Biochemist: What surface does this minibinder cover on its target, a helix-turn-helix transcriptional regulator from Enterobacterales?

The target: MLSLLPSVVVIPSDAARSPLLEATLKLLAIESTEQHMGSRIVVSRLADVFFVQAIRAHYLREQTHKSWIAALADPRLSRVVKQIHRDIGRPWSLKLLAAEAGMSRSAFAVHFKDITGITPGDYLTHWRMYRARCLLRHPQLTLAKIAEMVGYDSGITLGRAFKRFTGVTAGEYRKQSGQGPDSQL

The starting binder: MTEEEIFDRLESYVSDEILKQVIRVLYYLLTPEQQERFLELAEKLLDAMEDPDADQEFEDADAEFYDFLESALGGEYSSLIFQFMFSLRKARR

Backbone model:
């Protein structure tokens, strides 16, 4: 449960505050501040409780509405999502993702979209773009190397996808974030 | 600035109430030393966010804060870290 929760949590902006979430957050705050024996274990377990409560509240509210958080409630999809986040550079295909779920390609594609509201390819692309943004801040990493790390065939292909999703080129983003590969911080 | 003051500033840029709570959970998962660093980096980022002429300082602070969060909590929490940082960037514009 713990290793799956934070990988794919899309929390809708209109989700109502839960008294259980607020109570759990208060317990976390107290435990983090007082730092008694075993506090790190208690904080970790309370974080698990918090995220389960967030998923439960979201899943129950969204039973007729598709979301990425619903994937965490589905055992087959949670396995796929976990693998995507652990190894984004792998040349994932619909076939490979479906195999991770233990499903045929067509059944997996339909099921994934039914539960999450987006295609498996779009999910993978979103995650890869976020990681690419992080990697662009490292001036020693070429666009070609970043493409390899996040699972794109080439720096050119990554560059096109990056611009489509962020609105700026990878070069423009890198210049804004670090003034080029040899710039100061 | 105090911990409470920094969180008040951070949360003013985040419209999602559960994301505000998630940010605090991420903070509580940190060690005390990491919590100190979190507050330092958050203040640096907030100062740059609130200065419309500090675009480069903002990009540097954003990158430094994101790298810190990924180093301390990445893997399991990478998606949440991303949503938090993206919300701040979007709010600056």
């Amino acid at each position: 449960m713990l290793s799956l929760l934070p990988s794919v949590v899309v929390i809708p902006s209109d989700a109502a505050r839960s008294p259980l979430l607020e109570a759990t957050l208060k317990l976390l705050a107290i435990e983090s501040t007082e730092q008694h024996m075993g506090s790190r274990i208690v904080v970790s377990r309370l974080a698990d409780v918090f995220f389960v409560q967030a998923i439960r509240a979201h899943y129950l509210r969204e039973q007729t509405h598709k979301s990425w958080i619903a994937a965490l409630a589905d055992p087959r999809l949670s396995r796929v999502v976990k693998q995507i986040h652990r190894d984004i550079g792998r040349p994932w295909s619909l076939k490979l993702l479906a195999a991770e779920a233990g499903m045929s390609r067509s059944a997996f594609a339909v099921h994934f979209k039914d539960i999450t509201g987006i295609t498996p390819g779009d999910y993978l692309t979103h995650w890869r773009m976020y990681r690419a943004r992080c990697l662009l801040r490292h001036p020693q990493l070429t666009l070609a190397k970043i493409a390899e790390m996040v699972g794109y065939d080439s720096g050119i292909t990554l560059g096109r996808a990056f611009k489509r999703f962020t609105g700026v080129t990878a070069g423009e983003y890198r210049k804004q974030s670090g003034q080029g590969p040899d710039s100061q911080l | 600035m105090t911990e409470e003051e920094i969180f008040d500033r951070l949360e003013s840029y985040v419209s999602d109430e559960i994301l505000k709570q998630v940010i605090r959970v991420l903070y509580y998962l940190l060690t005390p030393e990491q919590q100190e660093r979190f507050l330092e980096l958050a203040e640096k980022l907030l100062d740059a966010m609130e200065d419309p002429d500090a675009d480069q300082e903002f990009e540097d602070a954003d990158a430094e804060f994101y790298d810190f969060l990924e180093s301390a909590l990445g893997g399991e929490y990478s998606s949440l870290i991303f949503q938090f940082m993206f919300s701040l960037r979007k709010a600056r514009r």

Structural biologist: A mostly helical one, mixing aromatic, aliphatic and charged side chains. Every structure and outcome here is a computer prediction, not a measurement. Substitutions are always in the binder, and each mutant is compared with the parent sequence, the best so far. The starting binder has no reliable placement, so its contacts are unknown.

Biochemist: Would swapping the parent for Gln56→Val/Ser78→Ala, in helices 4 and 5, improve our hit?

Structural biologist: No, it's predicted to be a lateral change. Both positions become less polar, but the placement stays uncertain.

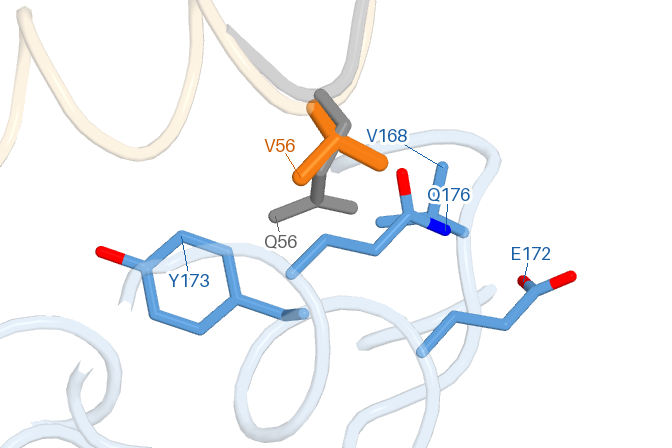
Gln56→Val near target Val168, Glu172, Tyr173 and Gln176, with the old side chain gray, the new orange and target residues blue. Here and below, any dashes link polar atoms that lie close in one sampled model; the text follows the consensus of the predictions, so the two can differ.

Biochemist: Should I prioritize Gly75→Glu, in a loop?

Structural biologist: No particular reason; predicted binding is essentially unchanged. The added charge brings no dependable contacts.

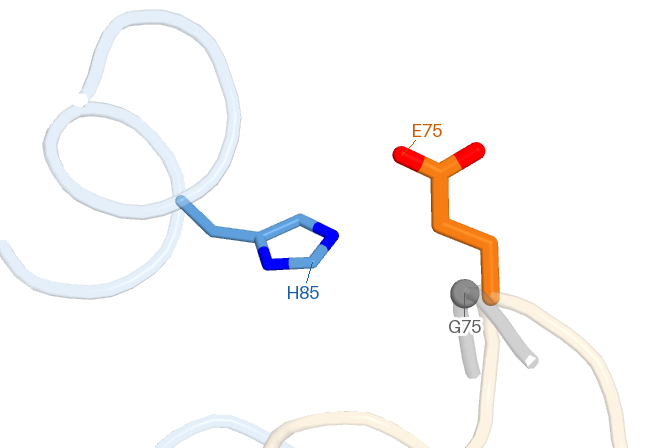
Gly75→Glu with target His85.

Biochemist: Would Tyr66→Met, in helix 4, bind better or worse?

Structural biologist: Neither; it's modelled as about the same. Trading the ring for a flexible chain leaves the docking unresolved.

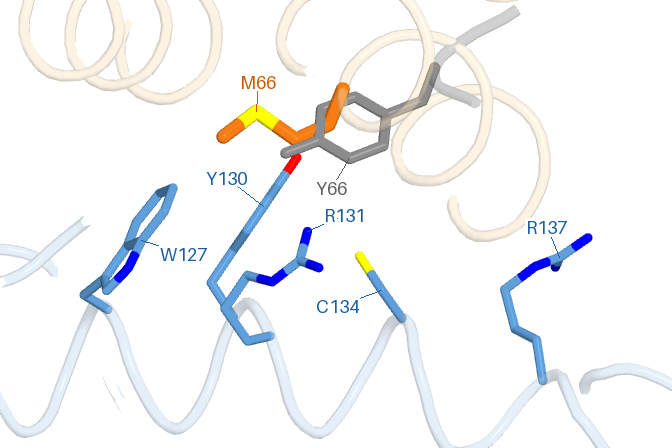
Tyr66→Met with target Trp127, Tyr130 and Cys134.

Biochemist: Would Tyr28→Phe, in helix 2, be an improvement?

Structural biologist: No, a sideways step in the predictions. The ring now rests against target Leu28, Ala29 and Ser32, though without an evident advantage.

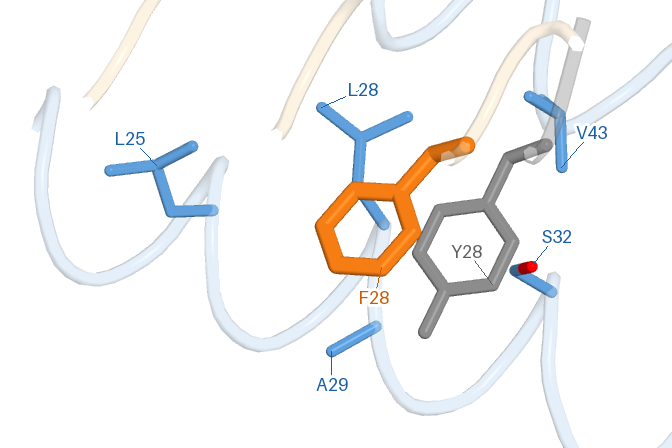
Tyr28→Phe with target Leu28, Ala29 and Ser32.

Biochemist: Does Leu30→Ile/Ser78→Leu, in a loop and helix 5, deserve priority?

Structural biologist: Not particularly; expected binding holds level. The position is still too uncertain to interpret, and we keep the starting sequence.

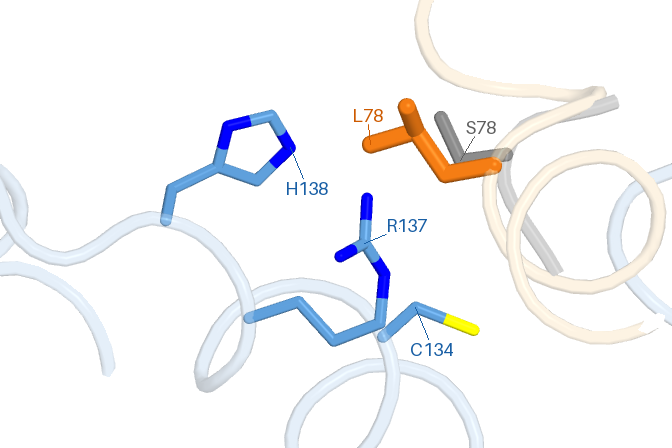
Ser78→Leu near target Cys134, Arg137 and His138.

Biochemist: Is Glu76→Asp/Leu80→Asp, in a loop and helix 5, better or worse?

Structural biologist: Worse, by prediction. Replacing leucine with a charge may spoil a hydrophobic face, but neither substitution is isolated and no trustworthy contacts explain the drop.

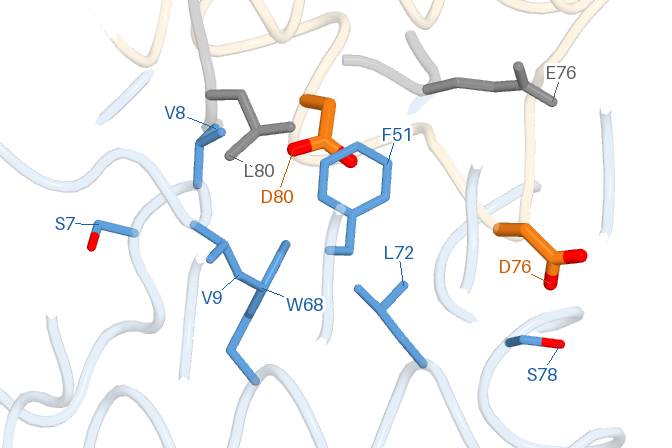
Glu76→Asp/Leu80→Asp with target Phe51, Trp68 and Leu72.

Biochemist: Would switching to Ser79→Phe, in helix 5, improve our hit?

Structural biologist: Yes, a large predicted improvement. The binder now docks convincingly, with Phe79 nestled among target Trp68, Ala71, Val81, Thr116 and Tyr123. The ring probably fills a largely nonpolar pocket that serine is too small and polar to occupy. This becomes the parent.

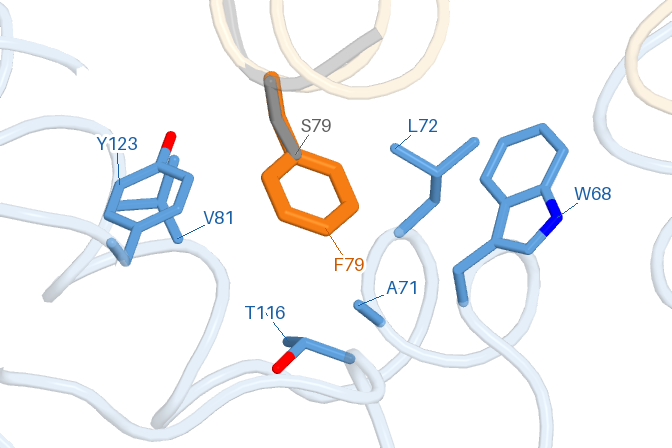
Ser79→Phe with target Trp68, Ala71, Val81, Thr116 and Tyr123.

Biochemist: Should I prioritize Glu59→Met/Phe79→Val? Phe79 sits in that pocket, while Glu59, in helix 4, forms a salt bridge with target Arg133 and touches Tyr173.

Structural biologist: No, predicted binding falls sharply. Met59 meets target Thr166 and cannot form the salt bridge. Val79 touches target Leu72, Val81 and His85, likely leaving the pocket underfilled. Either loss could matter.

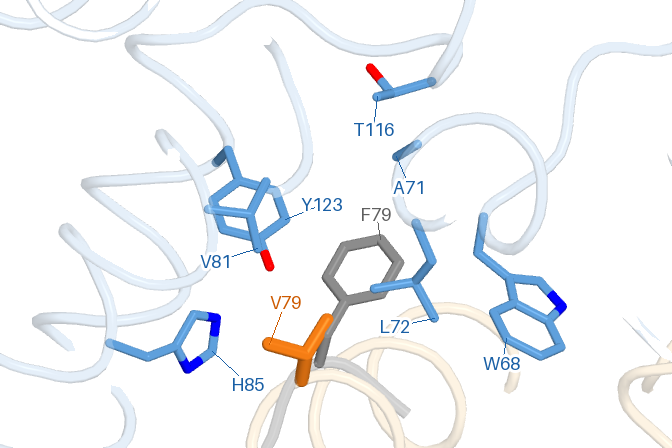
Phe79→Val with target Trp68, Leu72, Val81 and His85.

Biochemist: In helix 4, Ala63 lies against target Arg133, and Tyr66 against target Tyr130. Would Ala63→Glu/Tyr66→Leu bind better or worse?

Structural biologist: Worse in the model. Glu63 gains a salt bridge to target Arg137, and Leu66 touches target Trp127 and Tyr130, but binder Gln56 and Glu59 lose target Tyr173. Perhaps the helix shifts at a cost the new bridge cannot repay.

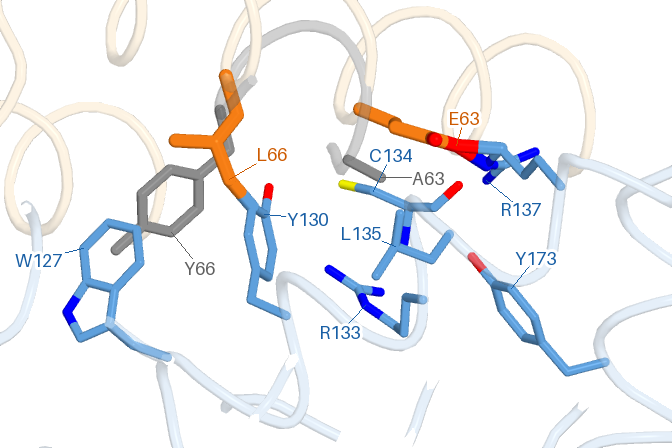
Ala63→Glu/Tyr66→Leu with target Trp127, Tyr130, Arg133 and Arg137.

Biochemist: Would Ala63→Val/Phe79→Ser, changing that Arg133 contact and the pocket residue, improve on the parent?

Structural biologist: No, a predicted setback. Val63 touches target Arg133 and Cys134, while Ser79 reaches only target His85. Vacating the pocket is the likely cost, consistent with the earlier gain from phenylalanine, although Val63 may contribute.

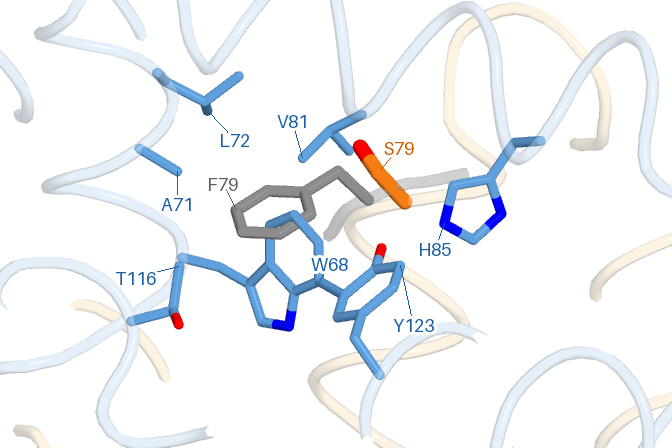
Phe79→Ser with target Trp68, Val81, His85 and Tyr123.

Biochemist: In helix 2, Leu19 touches target Trp68, and Gln21 touches target Leu25 and Phe50. Should Leu19→Glu/Gln21→Phe go high on my list?

Structural biologist: No, computed binding falls. Glu19 hydrogen-bonds to target Ser67 and Trp68, and Phe21 adds target Leu21 and Glu22, but binder Asp16 loses its hydrogen bond to Trp68. Stripping water from a glutamate beside that ring may be costly; the contacts alone don't settle it.

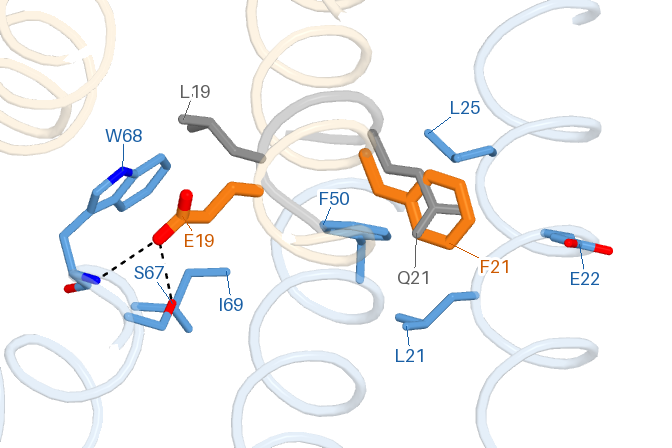
Leu19→Glu/Gln21→Phe with target Leu21, Leu25, Phe50, Ser67 and Trp68.

Biochemist: Asp60, in helix 4, only grazes target Arg137, Tyr173 and Ser177, and Gln83, in helix 5, leans on target Trp68. How does Asp60→Gln/Gln83→Arg compare?

Structural biologist: It's predicted to bind better, and becomes the parent. Gln60 hydrogen-bonds to the backbone of target Tyr173 and sits against that residue and Ser177. Arg83 keeps the Trp68 contact, and binder Gln56 trades target Tyr173 for Val168. Glutamine is longer than aspartate and can donate a hydrogen bond, while arginine suits aromatic faces, so either could be responsible.

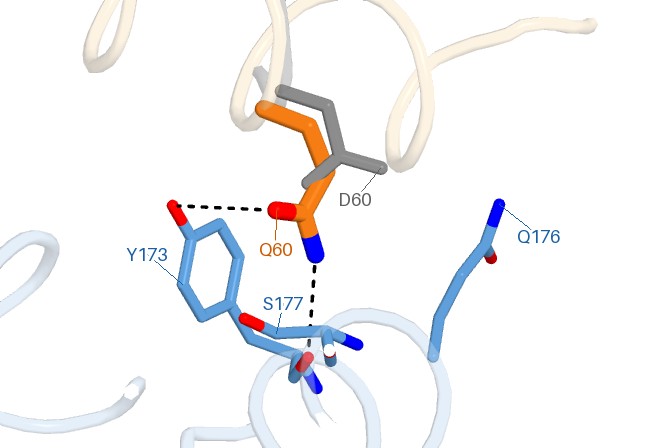
Asp60→Gln with target Tyr173, Gln176 and Ser177.

Biochemist: Arg89, in helix 5, touches target Phe165 and is close to the similarly charged target Arg133. Would Arg89→Trp improve our hit?

Structural biologist: No, the model makes it a setback. Trp89 removes the charge pairing and contacts target His126 and Phe165, but binder Gln56 loses its hydrogen bond to the backbone of target Glu172. The bulky ring may nudge the binder out of position.

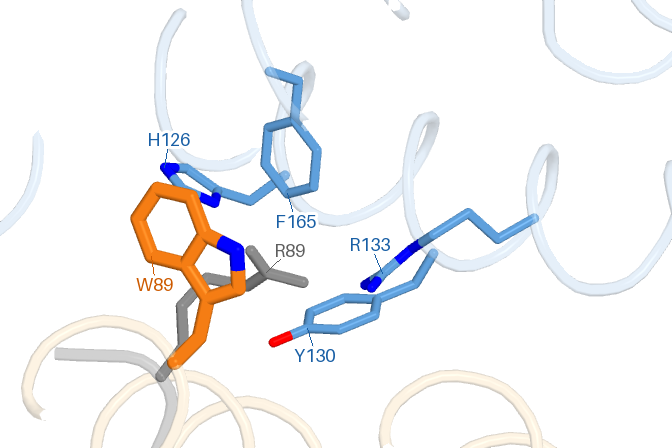
Arg89→Trp with target His126, Arg133 and Phe165.

Biochemist: Also in helix 5, Ser78 touches target His85, and Leu80 sits among target Phe51, Trp68 and Leu72. Should I prioritize Ser78→Leu/Leu80→Tyr?

Structural biologist: No, expected binding drops steeply. The binder no longer has a reliable placement. Enlarging both neighbors of Phe79 may keep it from seating, though there are no dependable contacts to confirm that.

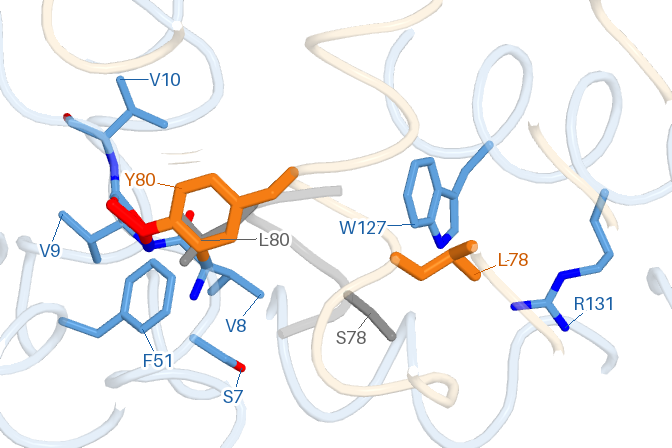
Ser78→Leu/Leu80→Tyr with target Val8, Val9, Phe51 and Trp127.

Biochemist: Would Ala63→Val/Leu80→Tyr, at the Arg133 contact and that same hydrophobic cluster, bind better or worse?

Structural biologist: Worse, by prediction, though it stays docked. Val63 touches target Tyr130 and Arg133. Tyr80 keeps leucine's partners and adds target Ile69, while binder Asp16 loses its packing against Trp68. Tyrosine may crowd the cluster, but neither substitution appears alone.

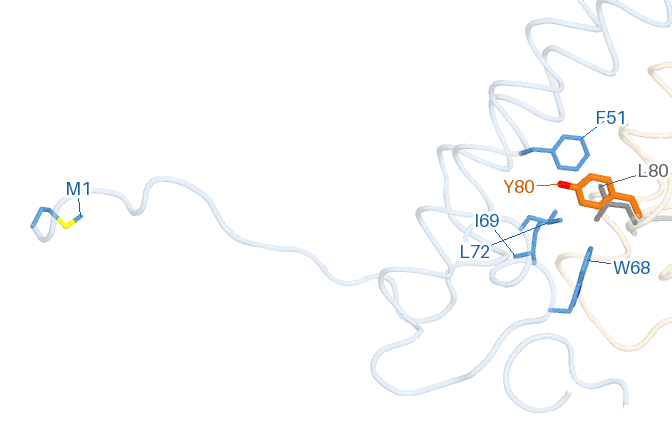
Leu80→Tyr with target Phe51, Trp68, Ile69 and Leu72.

Biochemist: Which design comes out best overall?

Structural biologist: Asp60→Gln/Ser79→Phe/Gln83→Arg, predicted to bind far better than the start, with a confidently modelled interface.

Its sequence: MTEEEIFDRLESYVSDEILKQVIRVLYYLLTPEQQERFLELAEKLLDAMEDPDADQEFEQADAEFYDFLESALGGEYSFLIFRFMFSLRKARR

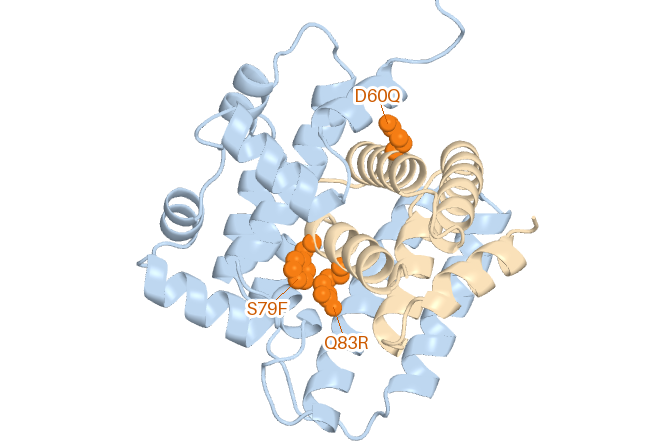
The final complex, with the target pale blue, the binder pale orange and side chains that differ from the start as orange spheres.

Biochemist: So what does this target want from a binder?

Structural biologist: Above all, the predictions favor phenylalanine at binder position 79, finally lodged against target Ala71, Val81 and Thr116. It is the only gain traced to one substitution. Beside it, they favor leucine at 80 against target Phe51, Trp68 and Leu72. Binder Leu19, Val22 and Val25 extend this nonpolar contact, and Phe82 and Phe86 cover target Ile118 and His126.

Helix 4 supplies polar partners: acidic Glu59 and Asp62 for target Arg133, Asp67 for Arg137, and Gln60 for the Tyr173 backbone. Gln60 is favored together with Arg83, which rests on target Trp68.

The predictions discourage small residues at 79 and tryptophan at 89. More tentatively, since these came in pairs, they discourage aspartate or tyrosine at 80, larger residues at 63, glutamate at 19 and losing the acid at 59. An added contact is no sure gain when established ones slip elsewhere.